# Designing a minibinder against a Spirochaetota DUF2000 protein

The surface this binder covers on its target, a DUF2000 domain-containing protein from Spirochaetota, is largely acidic, with hydrophobic side chains among the charges. The minibinder has 78 residues and meets it with strands and loops.

Target sequence: MKAAIIVDTALPLGLIANSAAVLGASLGALHPEIIGEDLADLSGRRHAGITGLPIPILGADKERLRKLVDSAEHDDDIDFIAFNDVAQRCKSYKEYSELLATVPSDTLRYLALLVVGKKQAVNRLTGSLPLAK

Starting binder: GYTVRFRRNQKGRLEAVVVLRRDPNARRPAVVVRIKRGRIVEVALNPSRRGDLEELERRARRIAREVIRELRELERRQ

This is the structural model for those sequences.
């Protein structure tokens, strides 16, 4: 299993970071098995488990992101979650649910995309993308 | 303890996930079984010092087979 998060590199750093964090939370719920054990360091201090699955943050522009969402939707070996501009603007999930119901899909701007699935499938989708800068 | 979650994926197909934990407060599942297209497509295993993983996997797979049977029954009634 492999995961990647693709972000729109034209966004401000704080929005890139928030988009990745939002999708990381969704990944943890979708795949709770990725969380490792709690660990102790040499001094005996305990550290809460974090993901044992690498989550590279890759860069794309907004047109490439839309194509990636479309490709992920048609791949049975990929689960995906997209973070869109409507979600980003809303102050609550209630507001998001009401506003999103009025928005045609082709007018959405995707800010980031999580893909997770079989290694080959994720690599086919993301293999040409650079790490985000 | 265990949980079973059902959802429809982006294509409208029913999927299920069986999550088995060693205790209800555990953050890490011991076994996760994913069911897509009427079959088991993934089994994730998290070992522990207890050496109980084979037993937990057998239990999780038994639950998953029952879930598959229920999903097939639901599809026949539609």
């Amino acid at each position: 299993m492999k995961a990647a998060i693709i972000v729109d590199t034209a966004l401000p750093l704080g929005l890139i970071a928030n988009s990745a964090a939002v999708l990381g939370a969704s990944l943890g719920a979708l795949h709770p098995e990725i969380i490792g054990e709690d660990l102790a360091d040499l001094s005996g201090r305990r550290h809460a488990g974090i993901t044992g699955l690498p989550i590279p943050i890759l860069g794309a522009d907004k047109e490439r992101l839309r194509k990636l969402v479309d490709s992920a939707e048609h791949d049975d070996d990929i689960d995906f979650i997209a973070f869109n501009d409507v979600a980003q603007r809303c102050k609550s999930y209630k507001e998001y649910s009401e506003l999103l119901a009025t928005v045609p899909s082709d007018t959405l701007r995707y800010l980031a995309l999580l893909v997770v699935g079989k290694k080959q499938a994720v690599n086919r989708l993301t293999g040409s993308l650079p790490l985000a800068k | 303890g265990y949980t079973v979650r059902f959802r429809r994926n982006q294509k409208g197909r029913l999927e299920a996930v069986v999550v088995l934990r060693r205790d209800p407060n555990a953050r890490r599942p011991a076994v996760v079984v994913r069911i897509k297209r009427g079959r088991i497509v993934e089994v994730a295993l998290n070992p522990s010092r207890r050496g109980d993983l084979e037993e937990l996997e057998r239990r999780a797979r038994r639950i998953a087979r029952e879930v598959i049977r229920e999903l097939r029954e639901l599809e026949r009634r539609q």

One patch of the target, L30 to D38, runs from helical turns into a loop. Another, A72 to F80, passes from a helix through an aspartate-rich loop into a strand.

All structures and binding effects here are computed, and only experiments could confirm them. Each variant edits the current lead, initially the starting binder, and is compared with it.

## Around target H31 to E37

Problem: What does R34Y, in the binder's third strand, do to the predicted strength of the complex?

Solution: It weakens it greatly. The arginine hydrogen-bonds to target H31 and the L30 backbone and forms a salt bridge with E33. With tyrosine, the binder cannot be placed reliably. Losing the charge pair may matter in this setting, but there are no new contacts to inspect.

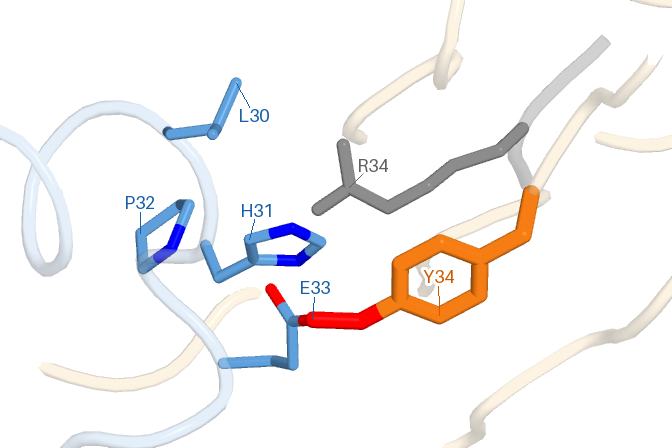
R34Y beside target L30, H31, P32 and E33, with the old side chain gray, the new one orange and target residues blue. In every panel, a dashed line is a polar contact in that particular model; only those that persist from model to model count as bonds in the text.

Problem: Is predicted binding enhanced by the loop edit P47L?

Solution: No, it is diminished. The proline only grazes target E37, yet leucine leaves the binding position uncertain. So faint a contact explains little; proline's ring may instead help by restraining the loop.

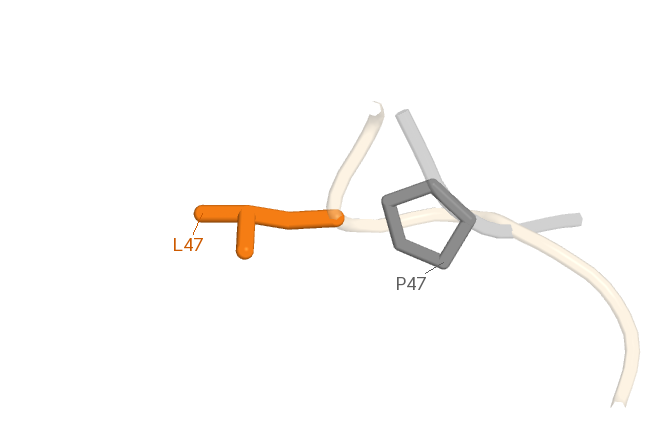
P47L, with no target residue near enough to draw.

Problem: Is the loop edit P29W expected to improve, impair or maintain binding?

Solution: It likely impairs it. The proline rests against target P32 and E33, whereas tryptophan yields no dependable model of the complex. Proline's compact, rigid shape may suit this spot.

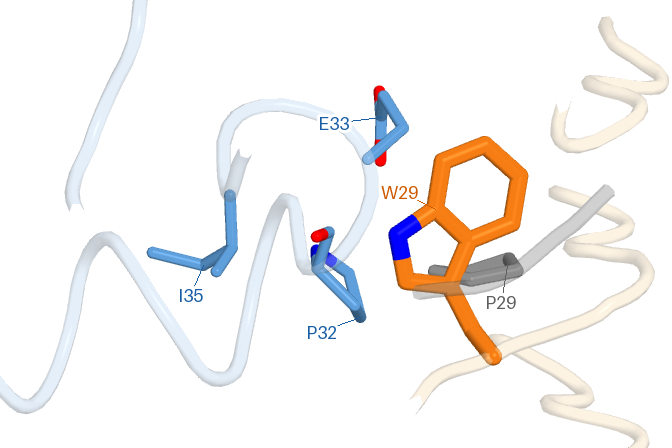
P29W near target P32, E33 and I35.

## The target's D76 loop

Problem: What is the predicted binding outcome of K11R, in a binder loop?

Solution: Essentially unchanged binding. Arginine keeps lysine's salt bridge with target D76, and also leans on H74 and hydrogen-bonds to its backbone. The shared positive charge may be what counts, since the additions bring no clear gain. Lysine stays.

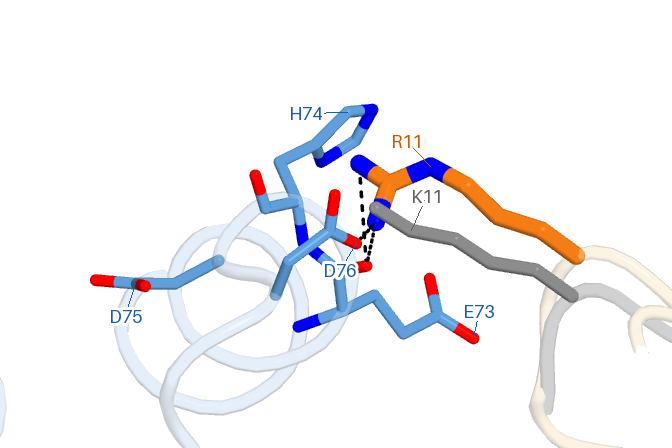
K11R beside target E73, H74, D75 and D76.

## Target L30 to G36 and its flanks

Problem: Do V19E, R28Y and R34Y together raise, lower or preserve predicted binding?

Solution: They raise it greatly, and this variant becomes the current lead. In the binder's second strand, V19 has no stable contact, while E19 brushes target P32. In a loop, R28 lies along target I35 to E37, bonding to the I35 backbone and pairing with E37; Y28 simply rests on I35. Y34 gives up arginine's salt bridge and its bond to target L30, but nestles against H31 and E33 and hydrogen-bonds to both.

The binder also shifts. Its R22 now pairs with target E37, and its K11 and N46 bond to the backbones of E73 and I35 respectively, while its R27 loses a bond to the G49 backbone. Binder E42 no longer sits by the like-charged target E33. Since R34Y alone is strongly unfavorable, its value apparently depends on the accompanying edits, and no single edit can take the credit.

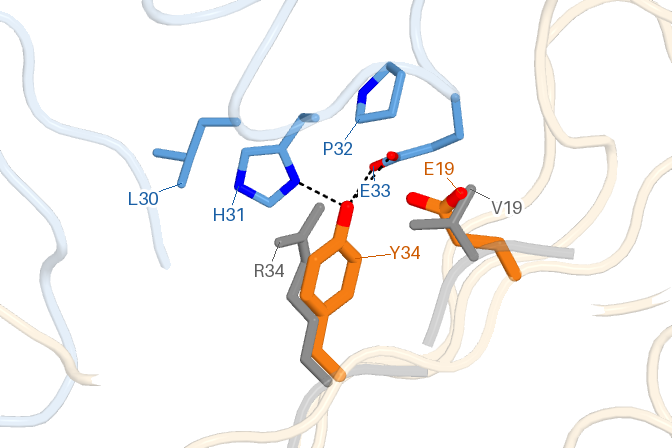
R34Y and V19E near target L30, H31, P32 and E33.

Problem: How does Y28I affect the modelled strength of the complex?

Solution: It weakens it sharply. Isoleucine still touches target I35, but binder R22 loses its salt bridge with E37, and binder P47 leaves I34 and G52. Hydrophobic contact alone seems insufficient; tyrosine's broad ring may help seat the neighboring loops.

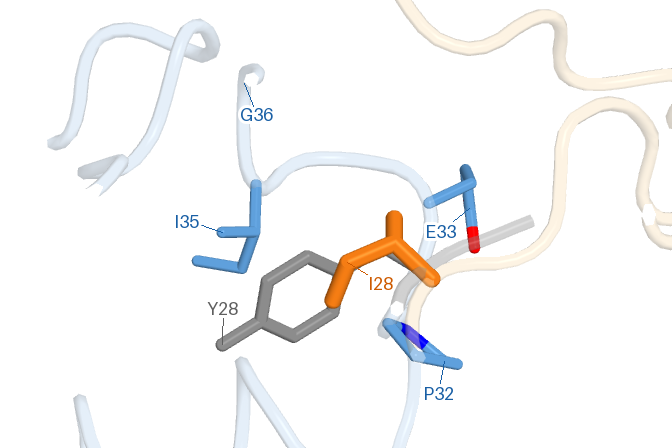
Y28I near target P32, E33, I35 and G36.

Problem: Does R7Y, in the binder's first strand, enhance predicted binding?

Solution: No, it diminishes it. Arginine just reaches target L30, and tyrosine makes no lasting contact, although binder R50 gains packing against E37. These contacts explain little, but removing a positive charge near an acidic surface could be costly.

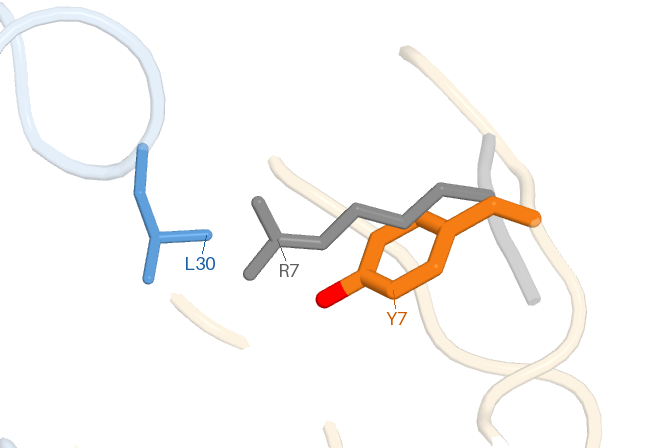
R7Y near target L30.

Problem: Are the loop edits K11E, Y28L and P47L together likely to improve, impair or maintain binding?

Solution: They likely impair it severely, leaving no trustworthy binding position. In the current lead, K11 engages target D76 and the E73 backbone, Y28 covers I35, and P47 sits against I34, I35 and G52. Glutamate could repel D76, and the leucines remove an aromatic ring and a loop restraint, but these effects cannot be separated.

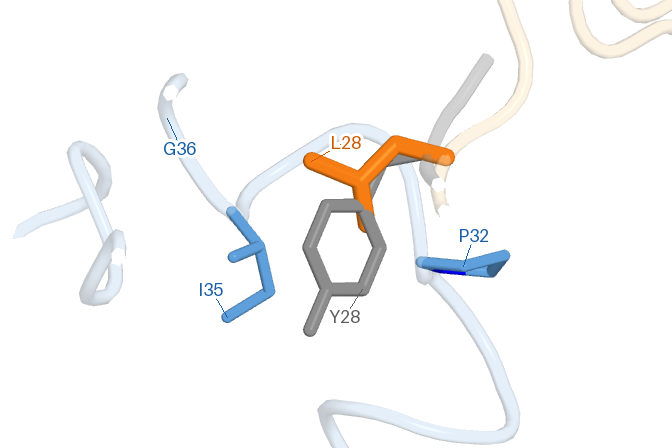
Y28L near target P32, I35 and G36.

Problem: What binding outcome is computed for Y34F?

Solution: Greatly impaired binding. Phenylalanine stays against target H31 but loses the packing on E33 and the hydrogen bonds to both. Binder K11 also releases the E73 backbone, and a new salt bridge from binder R7 to D79 does not compensate. Only a hydroxyl is removed, which suggests that this group anchors the ring to the polar patch.

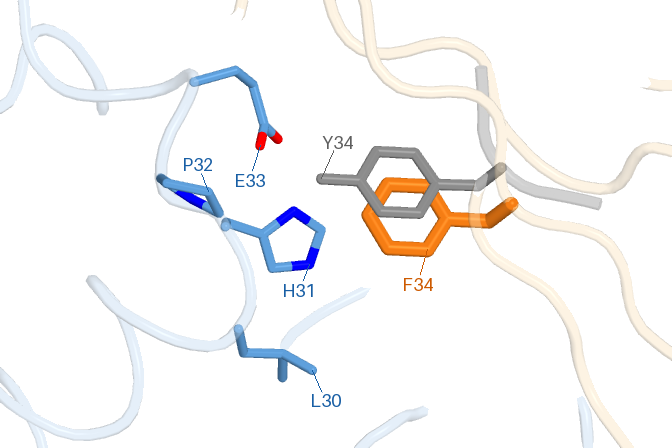
Y34F beside target L30, H31, P32 and E33.

## Target E37, E33 and L30

Problem: Does combining R7H, R22Q and R50K raise, lower or preserve modelled binding?

Solution: It lowers it. The binder's loop arginines R22 and R50 each form a salt bridge with target E37, and R7 skims L30. None of the replacements holds a contact. Lysine keeps the charge but may lack the reach, though the cost cannot be assigned to one edit.

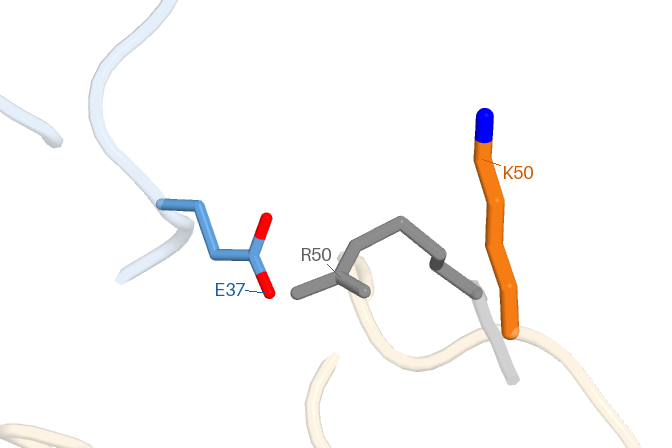
R50K near target E37.

Problem: What does L45P, in the binder's fourth strand, do to the complex's predicted strength?

Solution: It strengthens it, and this variant becomes the current lead, retaining V19E, R28Y and R34Y. Leucine has no persistent target contact, and proline only grazes E33, too little to explain the gain. Proline may help shape the backbone leading into binder N46 and P47.

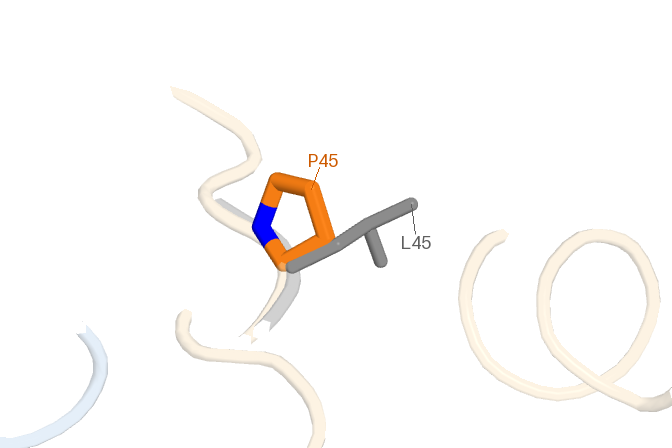
L45P, with no target residue close enough to show.

Problem: Is computed binding enhanced by R7Q, A44G and N46S together?

Solution: No, it is greatly diminished. In the current lead, R7 hydrogen-bonds to the target's L30 backbone, A44 in the fourth strand fits against E33, and N46 in the next loop bonds to the E33 and I35 backbones. Q7 and G44 retain only faint contact, and S46 has no steady one. Binder S48 also loses its bond to the E37 backbone, although Q10 gains one to the F80 backbone. The shorter side chains plausibly fail to span the gap, but their individual shares are unknown.

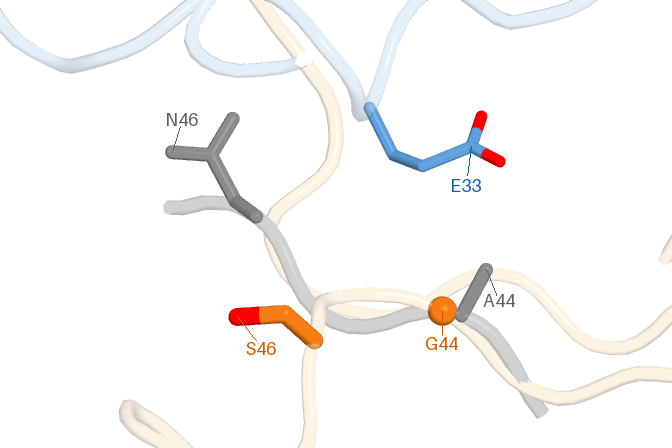
N46S and A44G near target E33, with the old binder laid onto the new pose.

## Target D79 and P32

Problem: Should E15D, in the binder's second strand, be expected to improve, impair or maintain binding?

Solution: It likely impairs it. Glutamate sits close to the like-charged target D79, while the shorter aspartate has no stable contact. Easing that repulsion might seem helpful, so the contacts do not explain the result.

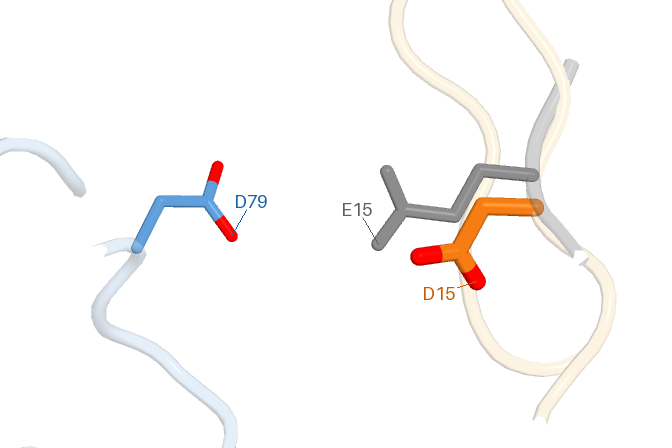
E15D near target D79.

Problem: How does binding fare in the prediction for P29V?

Solution: It is impaired. Valine keeps proline's contact with target P32 but loses E33, and binder N46 loses its bond to the E33 backbone. Binder Y28 gains contacts with G36, E37 and D38 without making up the difference. With both valine and tryptophan unfavorable, proline's particular geometry probably matters more than size alone.

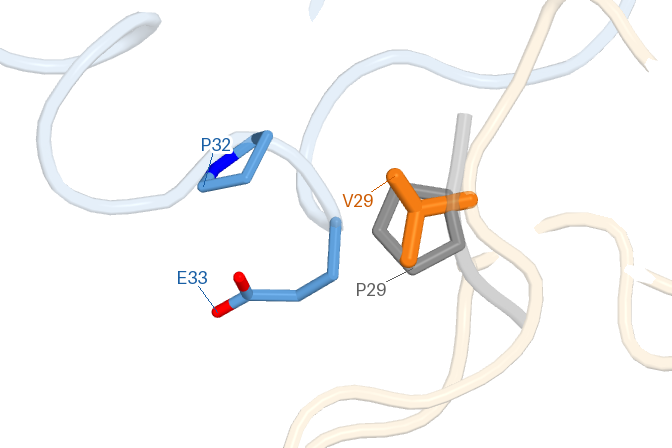
P29V beside target P32 and E33.

## Target H31 and the stretch from A72 to F80

Problem: Are R13Y, Y34V and P47T together predicted to raise, lower or preserve binding?

Solution: They lower it greatly, and no convincing complex emerges. R13, in the binder's second strand, pairs with target D76; Y34 bonds to H31, E33 and the L30 backbone; and P47 lies against I34, G36 and G52. Losing the charge, the hydroxyl-bearing ring or the loop restraint could each contribute.

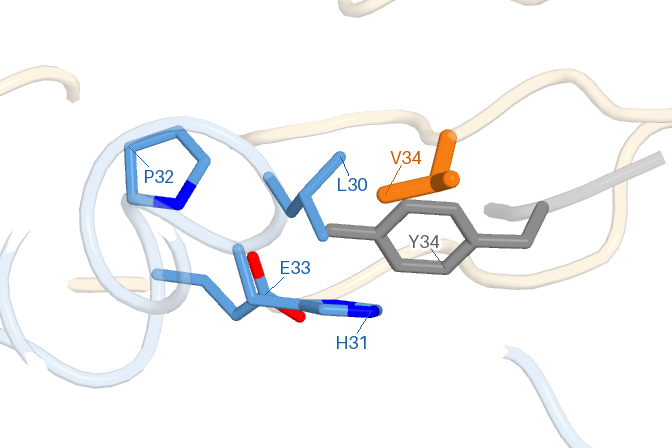
Y34V near target L30, H31, P32 and E33.

Problem: What do Q10Y, K11T and Y34L together do to the computed strength of the complex?

Solution: They weaken it greatly, leaving the binder's placement unresolved. In the current lead, loop residue Q10 touches target F80, K11 holds E73 and D76, and Y34 engages L30, H31 and E33. Threonine cannot form a salt bridge and leucine has no hydroxyl, which are plausible costs. The effect of Q10Y itself is unknown.

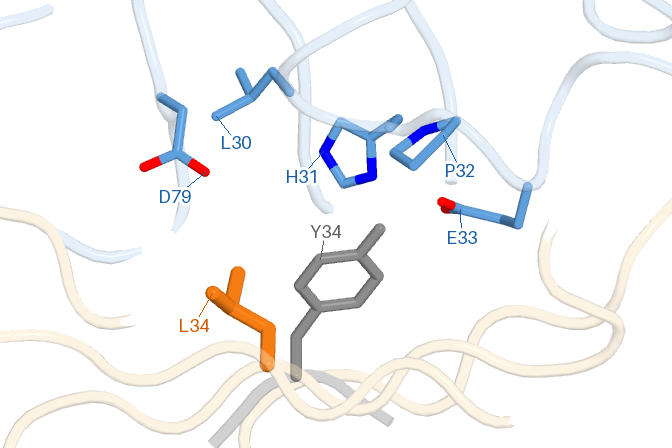
Y34L near target L30, H31, P32, E33 and D79.

Problem: Does Q10H enhance modelled binding?

Solution: No, it is essentially unaltered. Histidine lies against target F80 as glutamine does, suggesting that either polar side chain can supply this contact. Binder K11 loses its salt bridge with D76 at no clear net cost. Glutamine stays.

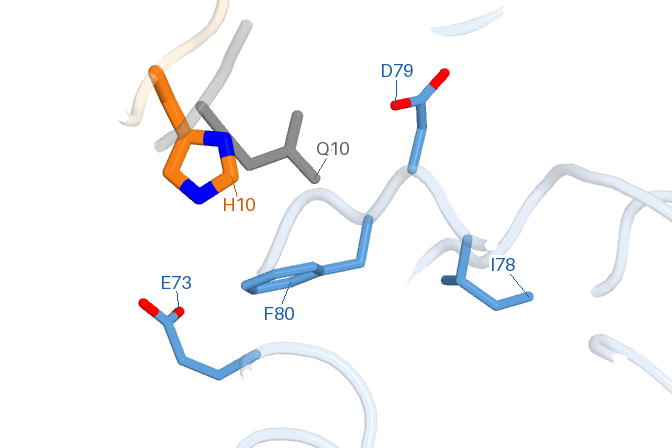
Q10H beside target E73, I78, D79 and F80.

Problem: Is the combination of K11R, K36R and N46K likely to improve, impair or maintain binding?

Solution: It likely impairs it severely. R11 trades lysine's salt bridge with target D76 for backbone bonds to A72, E73, D75 and I78. R36, in the third strand, keeps the salt bridge with D79 and adds a bond to the D76 backbone. K46 lies against E33 and G36 but loses asparagine's backbone bonds, and binder S48 detaches from E37. Disruption of that loop is a plausible cause, since K11R alone is neutral in the starting binder, but N46K is not tested separately.

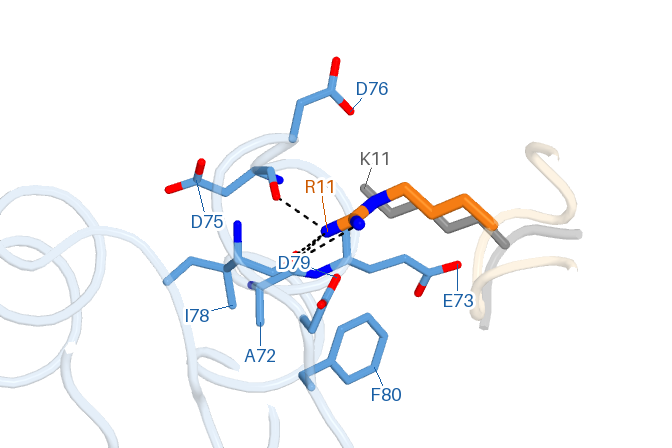
K11R near target A72, E73, D75, D76, I78, D79 and F80.

## What the target asks of a binder

The best design carries V19E, R28Y, R34Y and L45P. It is predicted to bind far better than the starting binder, and its interface is modelled with confidence.

Final binder: GYTVRFRRNQKGRLEAVVELRRDPNARYPAVVVYIKRGRIVEVAPNPSRRGDLEELERRARRIAREVIRELRELERRQ

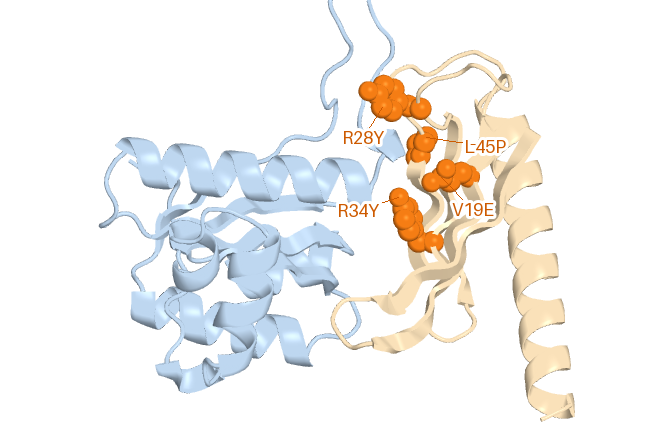
The final complex, with the target pale blue, the binder pale orange and side chains that differ from the start as orange spheres.

The predictions favor tyrosine at binder position 34, with ring and hydroxyl against target H31 and E33, provided it comes with the accompanying edits. They also favor tyrosine at 28 over target I35, and proline at binder positions 29, 45 and 47. Binder A44 fits against target E33, while N46 and S48 supply small polar groups that bond to the backbone between E33 and E37, though these three are not tested singly.

Around this center, the modelled interface meets acidic residues with positive side chains. Binder K11 and R13 pair with target D76, R37 with D77, K36 with D79, R27 with D38, and R50 with E37. Arginine is preferred at binder position 7, by the target's L30 backbone, and glutamate over aspartate at 15. Binder position 10 accepts glutamine or histidine against target F80.

The predictions argue against introducing Y34 alone, removing its hydroxyl once it is seated, swapping Y28 for an aliphatic residue, replacing P29 or P47, and stripping several arginines at once. Extra contacts are not enough to make a variant better, especially when the hydrogen bonds to the target's E33 to E37 backbone are lost along the way.